The target was RsmD, a 16S rRNA (guanine(966)-N(2))-methyltransferase from an unclassified betaproteobacterium. Its site was a largely helical surface where the hydrophobic Ile, Leu and Pro side chains lay among acidic and small polar ones.

Target sequence: MVRIIAGRWKRKQLIVLDKKNLRPTPSKIRETLFNWLTLRLDLSSALVLDLFCGSGALGIEAASRGAKQVNFIDSDQKVVDQLNYFIEGLGNPKNIKTYCKEAIEWLKLNQNAKFDLVFLDPPFESSLITETLPILYNQVNYNGYIYVEYDKEMNSLFDSIGFEVVRVGKSGAVRYCLITKK

Starting binder, a 74-residue minibinder: PSEATKKRIRNLKEGLAIYQAIFAEKLAERAERRAAGKGGSPEDKRKNRILQLRIDLRAAFIPILHARIRKAKQ

Predicted starting complex, target first:
Amino acid sequence: MVRIIAGRWKRKQLIVLDKKNLRPTPSKIRETLFNWLTLRLDLSSALVLDLFCGSGALGIEAASRGAKQVNFIDSDQKVVDQLNYFIEGLGNPKNIKTYCKEAIEWLKLNQNAKFDLVFLDPPFESSLITETLPILYNQVNYNGYIYVEYDKEMNSLFDSIGFEVVRVGKSGAVRYCLITKK
Amino acid sequence: PSEATKKRIRNLKEGLAIYQAIFAEKLAERAERRAAGKGGSPEDKRKNRILQLRIDLRAAFIPILHARIRKAKQ
């Protein structure tokens, strides 16, 4: 169970499917992230992408706090179905869209889409952070941000693609950061 | 060169090595799937299309990193 922290859906609960590699971002980390964003991004004008959305905790929090548009991507149909069930309970808000598709395929099909905030939280054992960041570099707006959850040092990778780290945190083995275009 | 420039070049070279390793891994995965005859089912065809897309994206980015290293050394 994951509880929405703030905004118009404060205290509503997301159901987390008991599936391998589904790990919802803890509320403390989500609160920290949105505190980091307070002076950096006007959510009411922000186009948001939750690229490996899982339960949707990050994207729903952004939508609850007034994001202009949130796109949710996950390749697992059961994950997307559960999220759609939750969104239906919210009244099917017009500013939320969900897609059951592989992330790289979705980005290719939507290569002209631009975003102000991207949540990037793929399974830790995958190479998907490394594979998607160069694509996202071209699709995140200047002065936009990518939030990344990861489990190993990646600063050289971020720099090699053209990103700089703005904020960083660690909780146990989980690292998380906010990066932006240099 | 400055210490900042040296660090930039080191980071670019580390990034290049990471992308080359992923590229080789995806090429090996494609070879393994071909040898195992994984291409007939609709699910196999979808997996092969996605794998090929991942290969192509890495092939496109590696030359960009080479160019960035050359520029950083100027």

The binder faced the site with two helices. Below, residues numbered above 100 are the target's and the rest are the binder's. Every complex was modeled and every outcome predicted; nothing was measured. The starting design served as the initial running best.

The first variant combined Tyr19→Val and Leu57→Ala. Tyr19 had hydrogen-bonded to the backbone of target Thr130 and lain against that residue, Pro134, Leu157 and Ile161, while Leu57 touched Ile135. Predicted affinity was far lower. No reliable pose emerged, probably because the smaller side chains left hydrophobic surface uncovered.

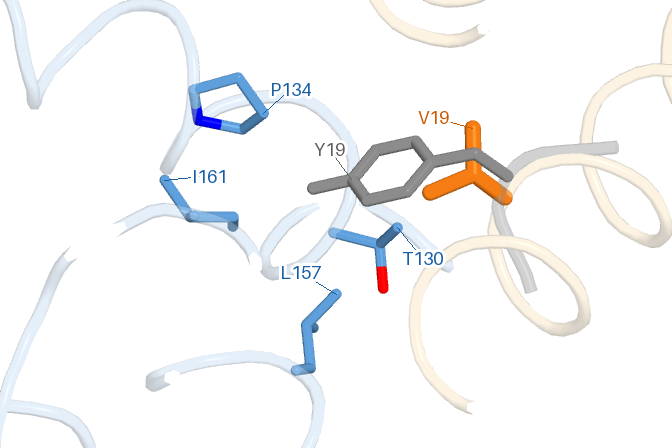
Tyr19→Val beside Thr130, Pro134, Leu157 and Ile161, with the old side chain gray, the new one orange and target residues blue. These views use one predicted model apiece and draw its polar contacts as dashes; the discussion ignores those that don't recur across predictions.

Arg8→Leu and Arg54→Tyr replaced residues that formed salt bridges with target Asp159 and Glu131, respectively. The variant ranked about level with the running best and was not kept. Leu8 only grazed Asp159, and Tyr54 rested on Ile104, Leu128 and Glu131. New salt bridges, from Lys26 to Glu131 and Arg46 to Glu102, may have compensated.

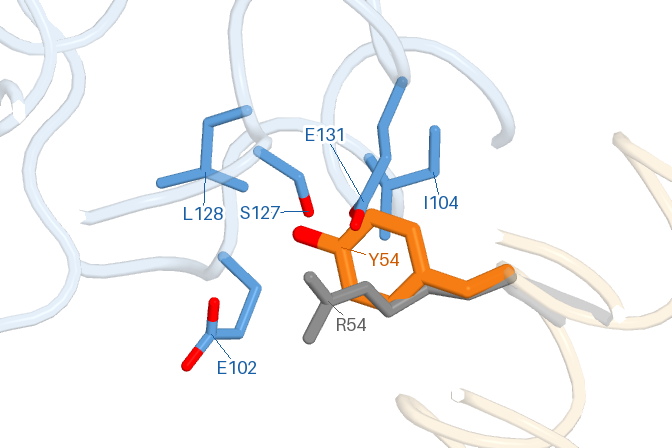
Arg54→Tyr with target Ile104, Leu128 and Glu131.

Leu12→Trp, Glu14→Thr and Arg68→Leu came together. Leu12 had touched target Ser160, Glu14 had hydrogen-bonded to Ser156, and Arg68 to the backbone of Ser160 and Ile161. The set was predicted to weaken binding greatly. Its placement was uncertain, but crowding by tryptophan or the loss of arginine's hydrogen bonds could have been responsible.

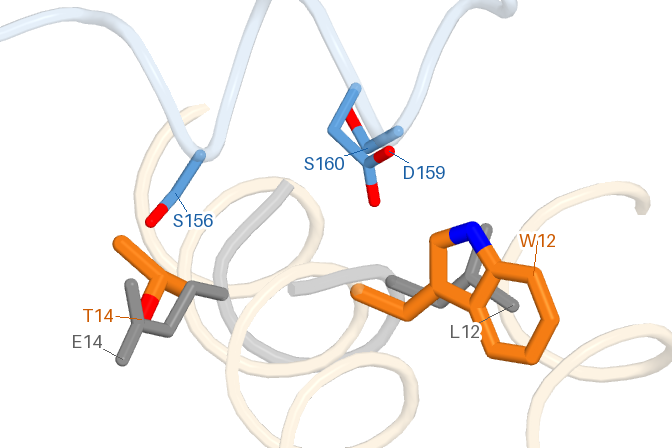
Leu12→Trp and Glu14→Thr near target Ser156, Asp159 and Ser160.

Asn11→His changed a residue that touched target Ser156 and hydrogen-bonded to Asp159, and Phe61→Trp changed the ring on Pro134 and Ile161. The pair was computed to be unfavorable. Both larger side chains kept the same partners, so the contacts did not explain the loss.

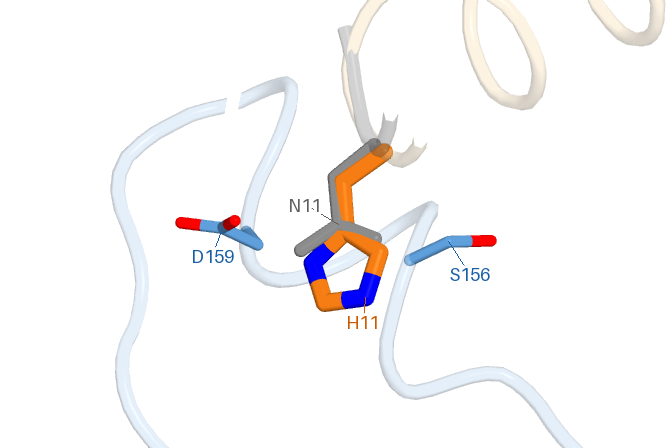
Asn11→His with target Ser156 and Asp159.

Arg8→Lys altered the partner of target Asp159, and Leu53→Ile the residue against Ile104 and Lys108. Predicted affinity was lower. Ile53 kept its contacts, whereas Lys8 scarcely reached Asp159, although Arg46 gained a salt bridge to Glu102. Conserving the charge had not conserved the interaction, but isoleucine's branching may also have suited the helix less well.

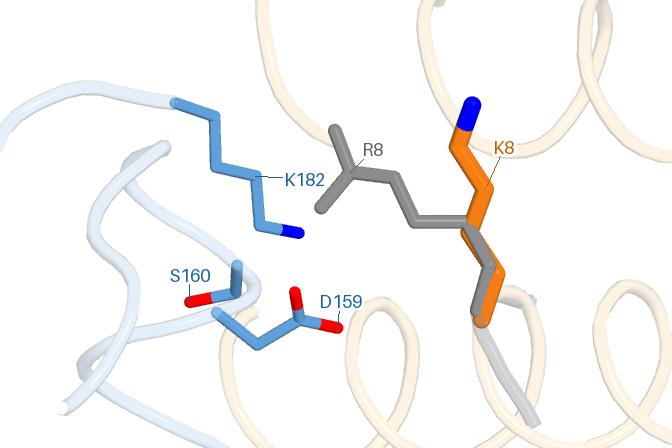
Arg8→Lys near target Asp159 and Lys182.

The next variant carried Glu14→Gln, Ile22→Phe and Phe61→Tyr, at residues touching target Ser156, Ser127 and Thr130, and Pro134 and Ile161, respectively. It was expected neither to help nor to hurt, and the running best stood. Gln14 and Phe22 kept their partners. Tyr61 and Arg68 lost Ile161 and Leu65 lost Ser160, perhaps offset by new contacts that included hydrogen bonds from Arg54 and Arg58 to Ser127.

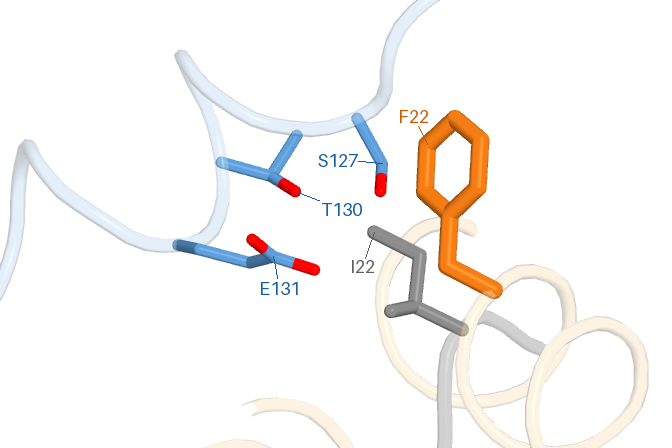
Ile22→Phe with target Ser127, Thr130 and Glu131.

Lys26→His, Ile50→Val and Arg54→Met followed. Lys26 had only brushed the target, Ile50 lay on Glu102, and Arg54 touched Ile104 while pairing with Glu131. Predicted affinity was essentially unchanged, so none was adopted. Val50 stayed on Glu102, Met54 covered Ile104 and Glu131, and His26 hydrogen-bonded to Glu131. The salt bridge at 54 again seemed replaceable.

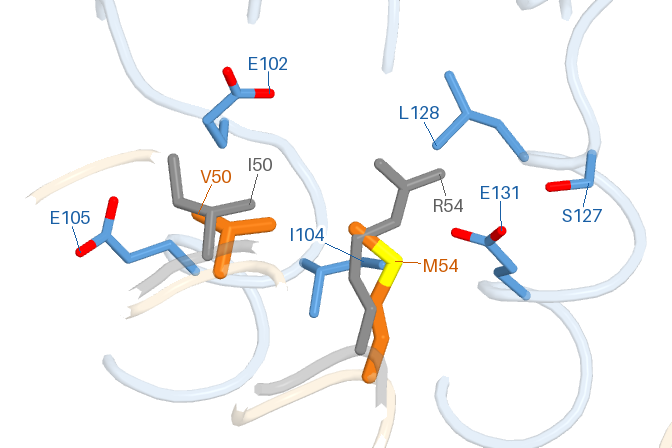
Arg54→Met and Ile50→Val near target Glu102, Ile104 and Glu131.

Tyr19→Phe, Arg54→Asn and Arg68→Leu altered two hydrogen-bond partners of the target's backbone, at 19 and 68, and the contact of 54 with Ile104 and Glu131. The variant ranked far lower and had no dependable pose. Neither phenylalanine nor leucine can form side-chain hydrogen bonds, a plausible cause, though the shortening at 54 could also have mattered.

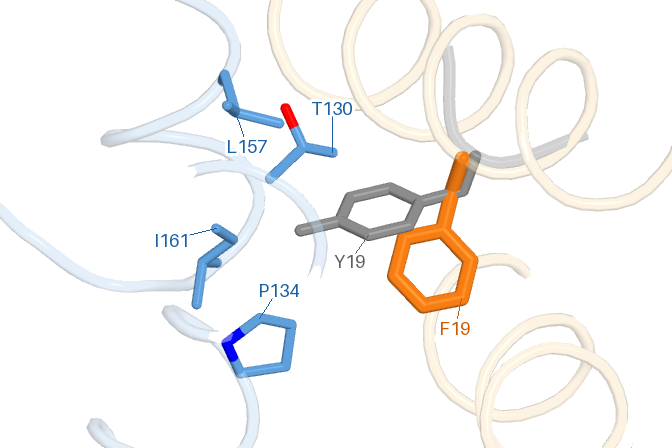
Tyr19→Phe, laid onto the earlier design's pose, with target Thr130, Pro134, Leu157 and Ile161.

Lys26→Asn and Ile50→Asn changed a marginal contact with target Ser127 and Glu131 and the contact with Glu102. The pair was computed to be roughly neutral and was left behind. Asn26 made no lasting contact, while Asn50 hydrogen-bonded to Glu102, suggesting that this acidic edge accepted polar and nonpolar neighbors alike.

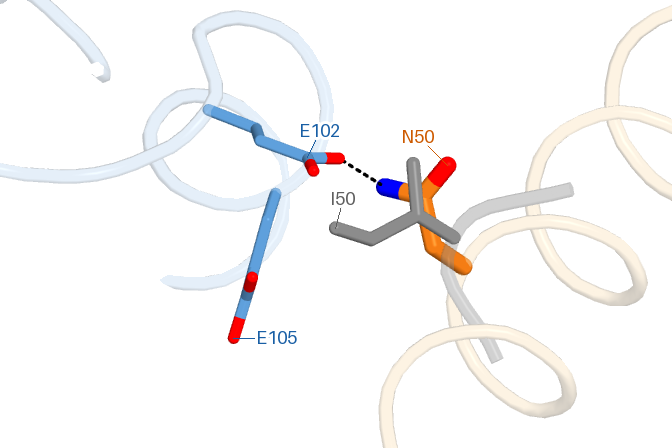
Ile50→Asn near target Glu102 and Glu105.

Arg8→Asn was paired with Arg54→Tyr, at the salt bridges to target Asp159 and Glu131. This was predicted to weaken binding. Asn8 hardly touched Asp159, and Tyr54 lay on Ile104 and Glu131. The variant differed from the earlier Leu8 and Tyr54 pair only at position 8, so asparagine appeared poorer than leucine there, possibly because it favors helices less.

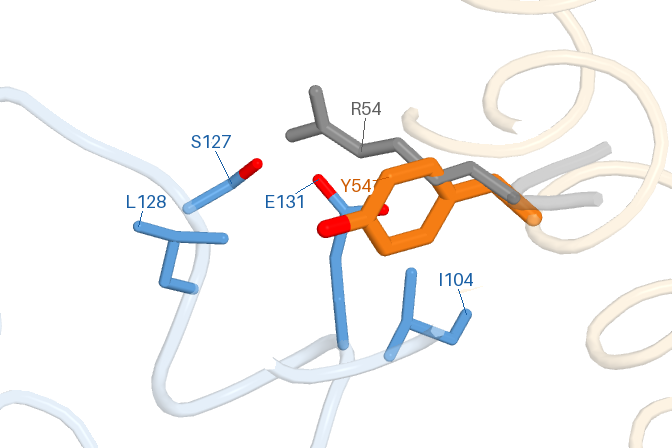
Arg54→Tyr with target Ile104, Ser127, Leu128 and Glu131.

Arg8→Tyr, Pro42→Gly and Leu57→Tyr came next. Arg8 had paired with target Asp159 but sat near the like charge of Lys182, Pro42 had no steady contact, and Leu57 touched Ile135. Predicted affinity was far higher, and this became the running best. Tyr8 lay against Asp159, Gly42 stayed clear, and Tyr57 spanned Ile104 and Ile135. Ile22 also gained Glu131, and Leu53 gained Glu105. Wider hydrophobic coverage and relief of charge repulsion were plausible reasons, though no mutation was isolated.

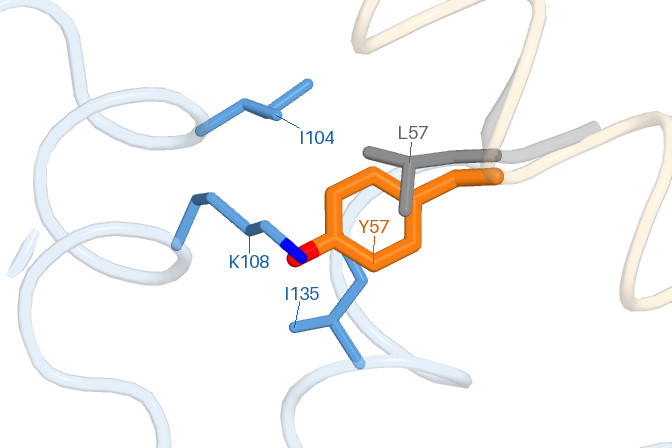
Leu57→Tyr with target Ile104, Lys108 and Ile135.

On this background, Asn11→Ser and Phe61→Ile changed the contacts with target Ser156 and Asp159 and with Pro134 and Ile161. They were expected to hurt considerably. Ser11 preserved the hydrogen bond to Asp159, but Ile61 lost Ile161 and only skimmed Pro134. The missing ring was therefore the likelier cause.

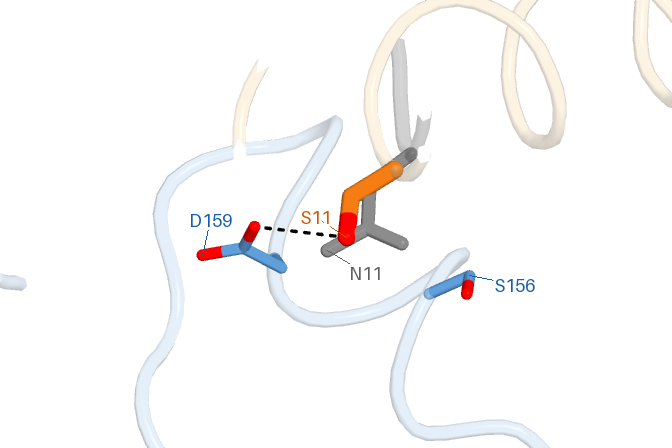
Asn11→Ser with target Ser156 and Asp159.

Asn11→Thr and Arg49→Trp replaced a hydrogen-bond partner of target Asp159 and a salt-bridge partner of Glu105. The variant ranked lower than the running best. Thr11 touched Ser156, Asp159 and Ser160 without the hydrogen bond, and Trp49 rested on Glu105 and Leu109. Tyr8, Ile22 and Leu53 also lost contacts, so the new packing apparently did not repay the losses.

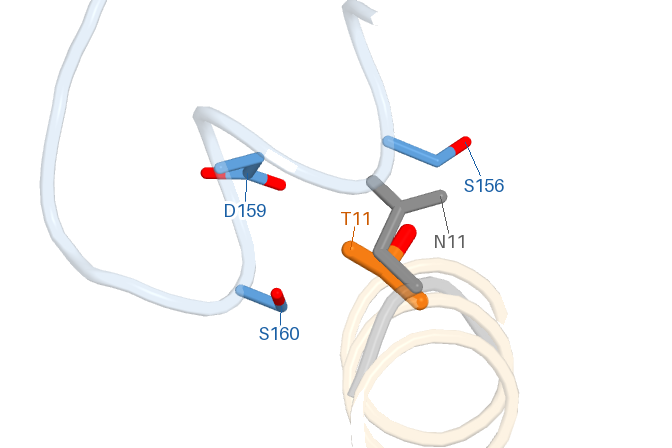
Asn11→Thr with target Ser156, Asp159 and Ser160.

Another variant joined Asn11→Leu, Ile22→Gln and Lys26→Tyr. Asn11 had bonded to target Asp159, Ile22 had covered Ser127, Thr130 and Glu131, and Lys26 was barely engaged. The combination was computed to be strongly unfavorable. Leu11 kept its neighbors without the bond, Gln22 offered only a hydrogen bond to Thr130, and Tyr26 just brushed Ser127. Exchanging polar and nonpolar character at 11 and 22 probably suited the surface poorly.

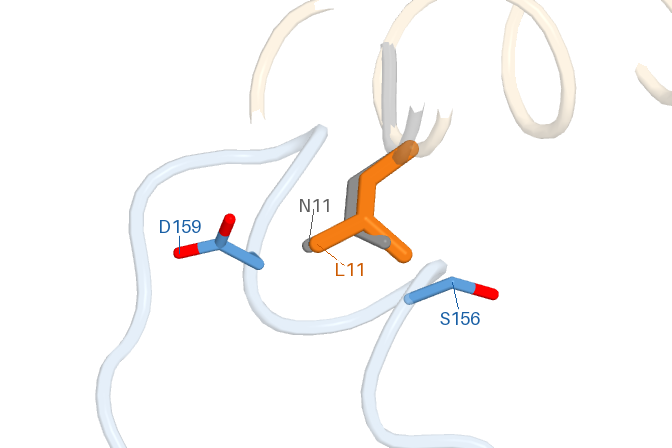
Asn11→Leu with target Ser156 and Asp159.

Pro1→Met changed a terminal residue with no steady target contact, and Ile18→Val one that grazed target Thr130 and Leu157. The pair was predicted to strengthen binding and was carried into the running best. The contacts were unchanged and offered no explanation.

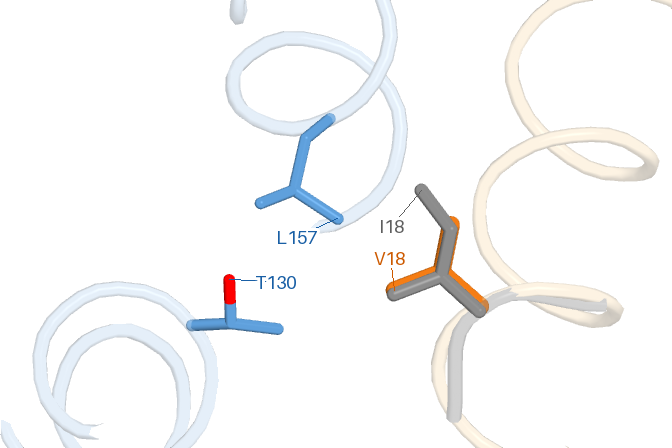
Ile18→Val near target Thr130 and Leu157.

Glu14→Phe replaced a hydrogen-bond partner of target Ser156, and Pro63→Gly a second-helix residue without lasting target contact. The variant ranked higher and became the running best. Phe14 lay against Ser156, which now hydrogen-bonded to Asn11. Val18 settled on Leu157 and Tyr57 reached Lys108, while Tyr19 lost Ile161. Removing a negative charge near Asp159 may have helped, as may removing a proline from a helix.

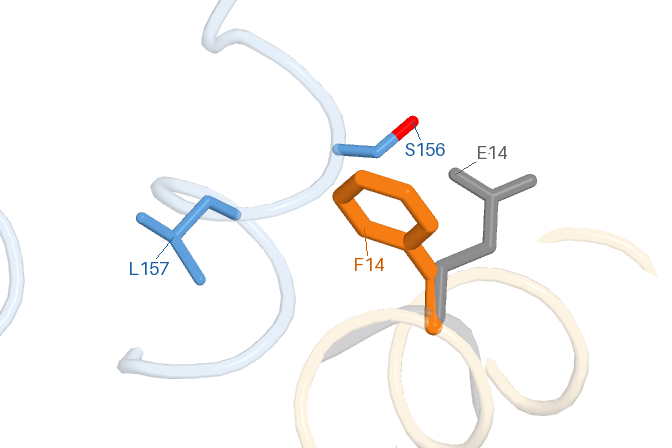
Glu14→Phe with target Ser156 and Leu157.

That variant was the overall best, with a confidently modeled interface and far higher predicted affinity than the start. It carried Pro1→Met, Arg8→Tyr, Glu14→Phe, Ile18→Val, Pro42→Gly, Leu57→Tyr and Pro63→Gly.

Final binder: MSEATKKYIRNLKFGLAVYQAIFAEKLAERAERRAAGKGGSGEDKRKNRILQLRIDYRAAFIGILHARIRKAKQ

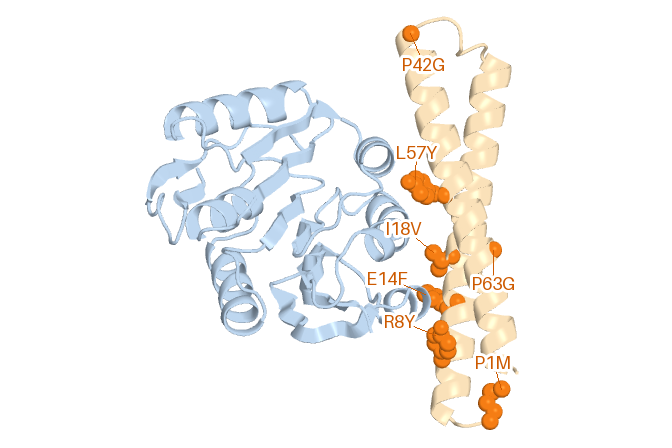
The final complex, with the target pale blue, the binder pale orange and the changed side chains as orange spheres.

Although mutations always came in groups, the predictions favored aromatic side chains over this target's hydrophobic surface: Tyr19 on Thr130, Pro134 and Leu157, Tyr57 across Ile104 and Ile135, and Phe61 on Pro134 and Ile161. Nonpolar residues at 22 and 53 supported them, and Tyr8 and Phe14 accompanied gains. The favored polar anchors were Asn11 to Ser156 and Asp159, Tyr19 and Arg68 to the target's backbone, and Arg58, which was never varied, to Glu131. Positions 26 and 50 looked tolerant, and 54 accepted other long side chains. The predictions argued against shrinking 19, 57 or 61, enlarging 61 to tryptophan, making 22 polar, or replacing Asn11, Tyr19 or Arg68.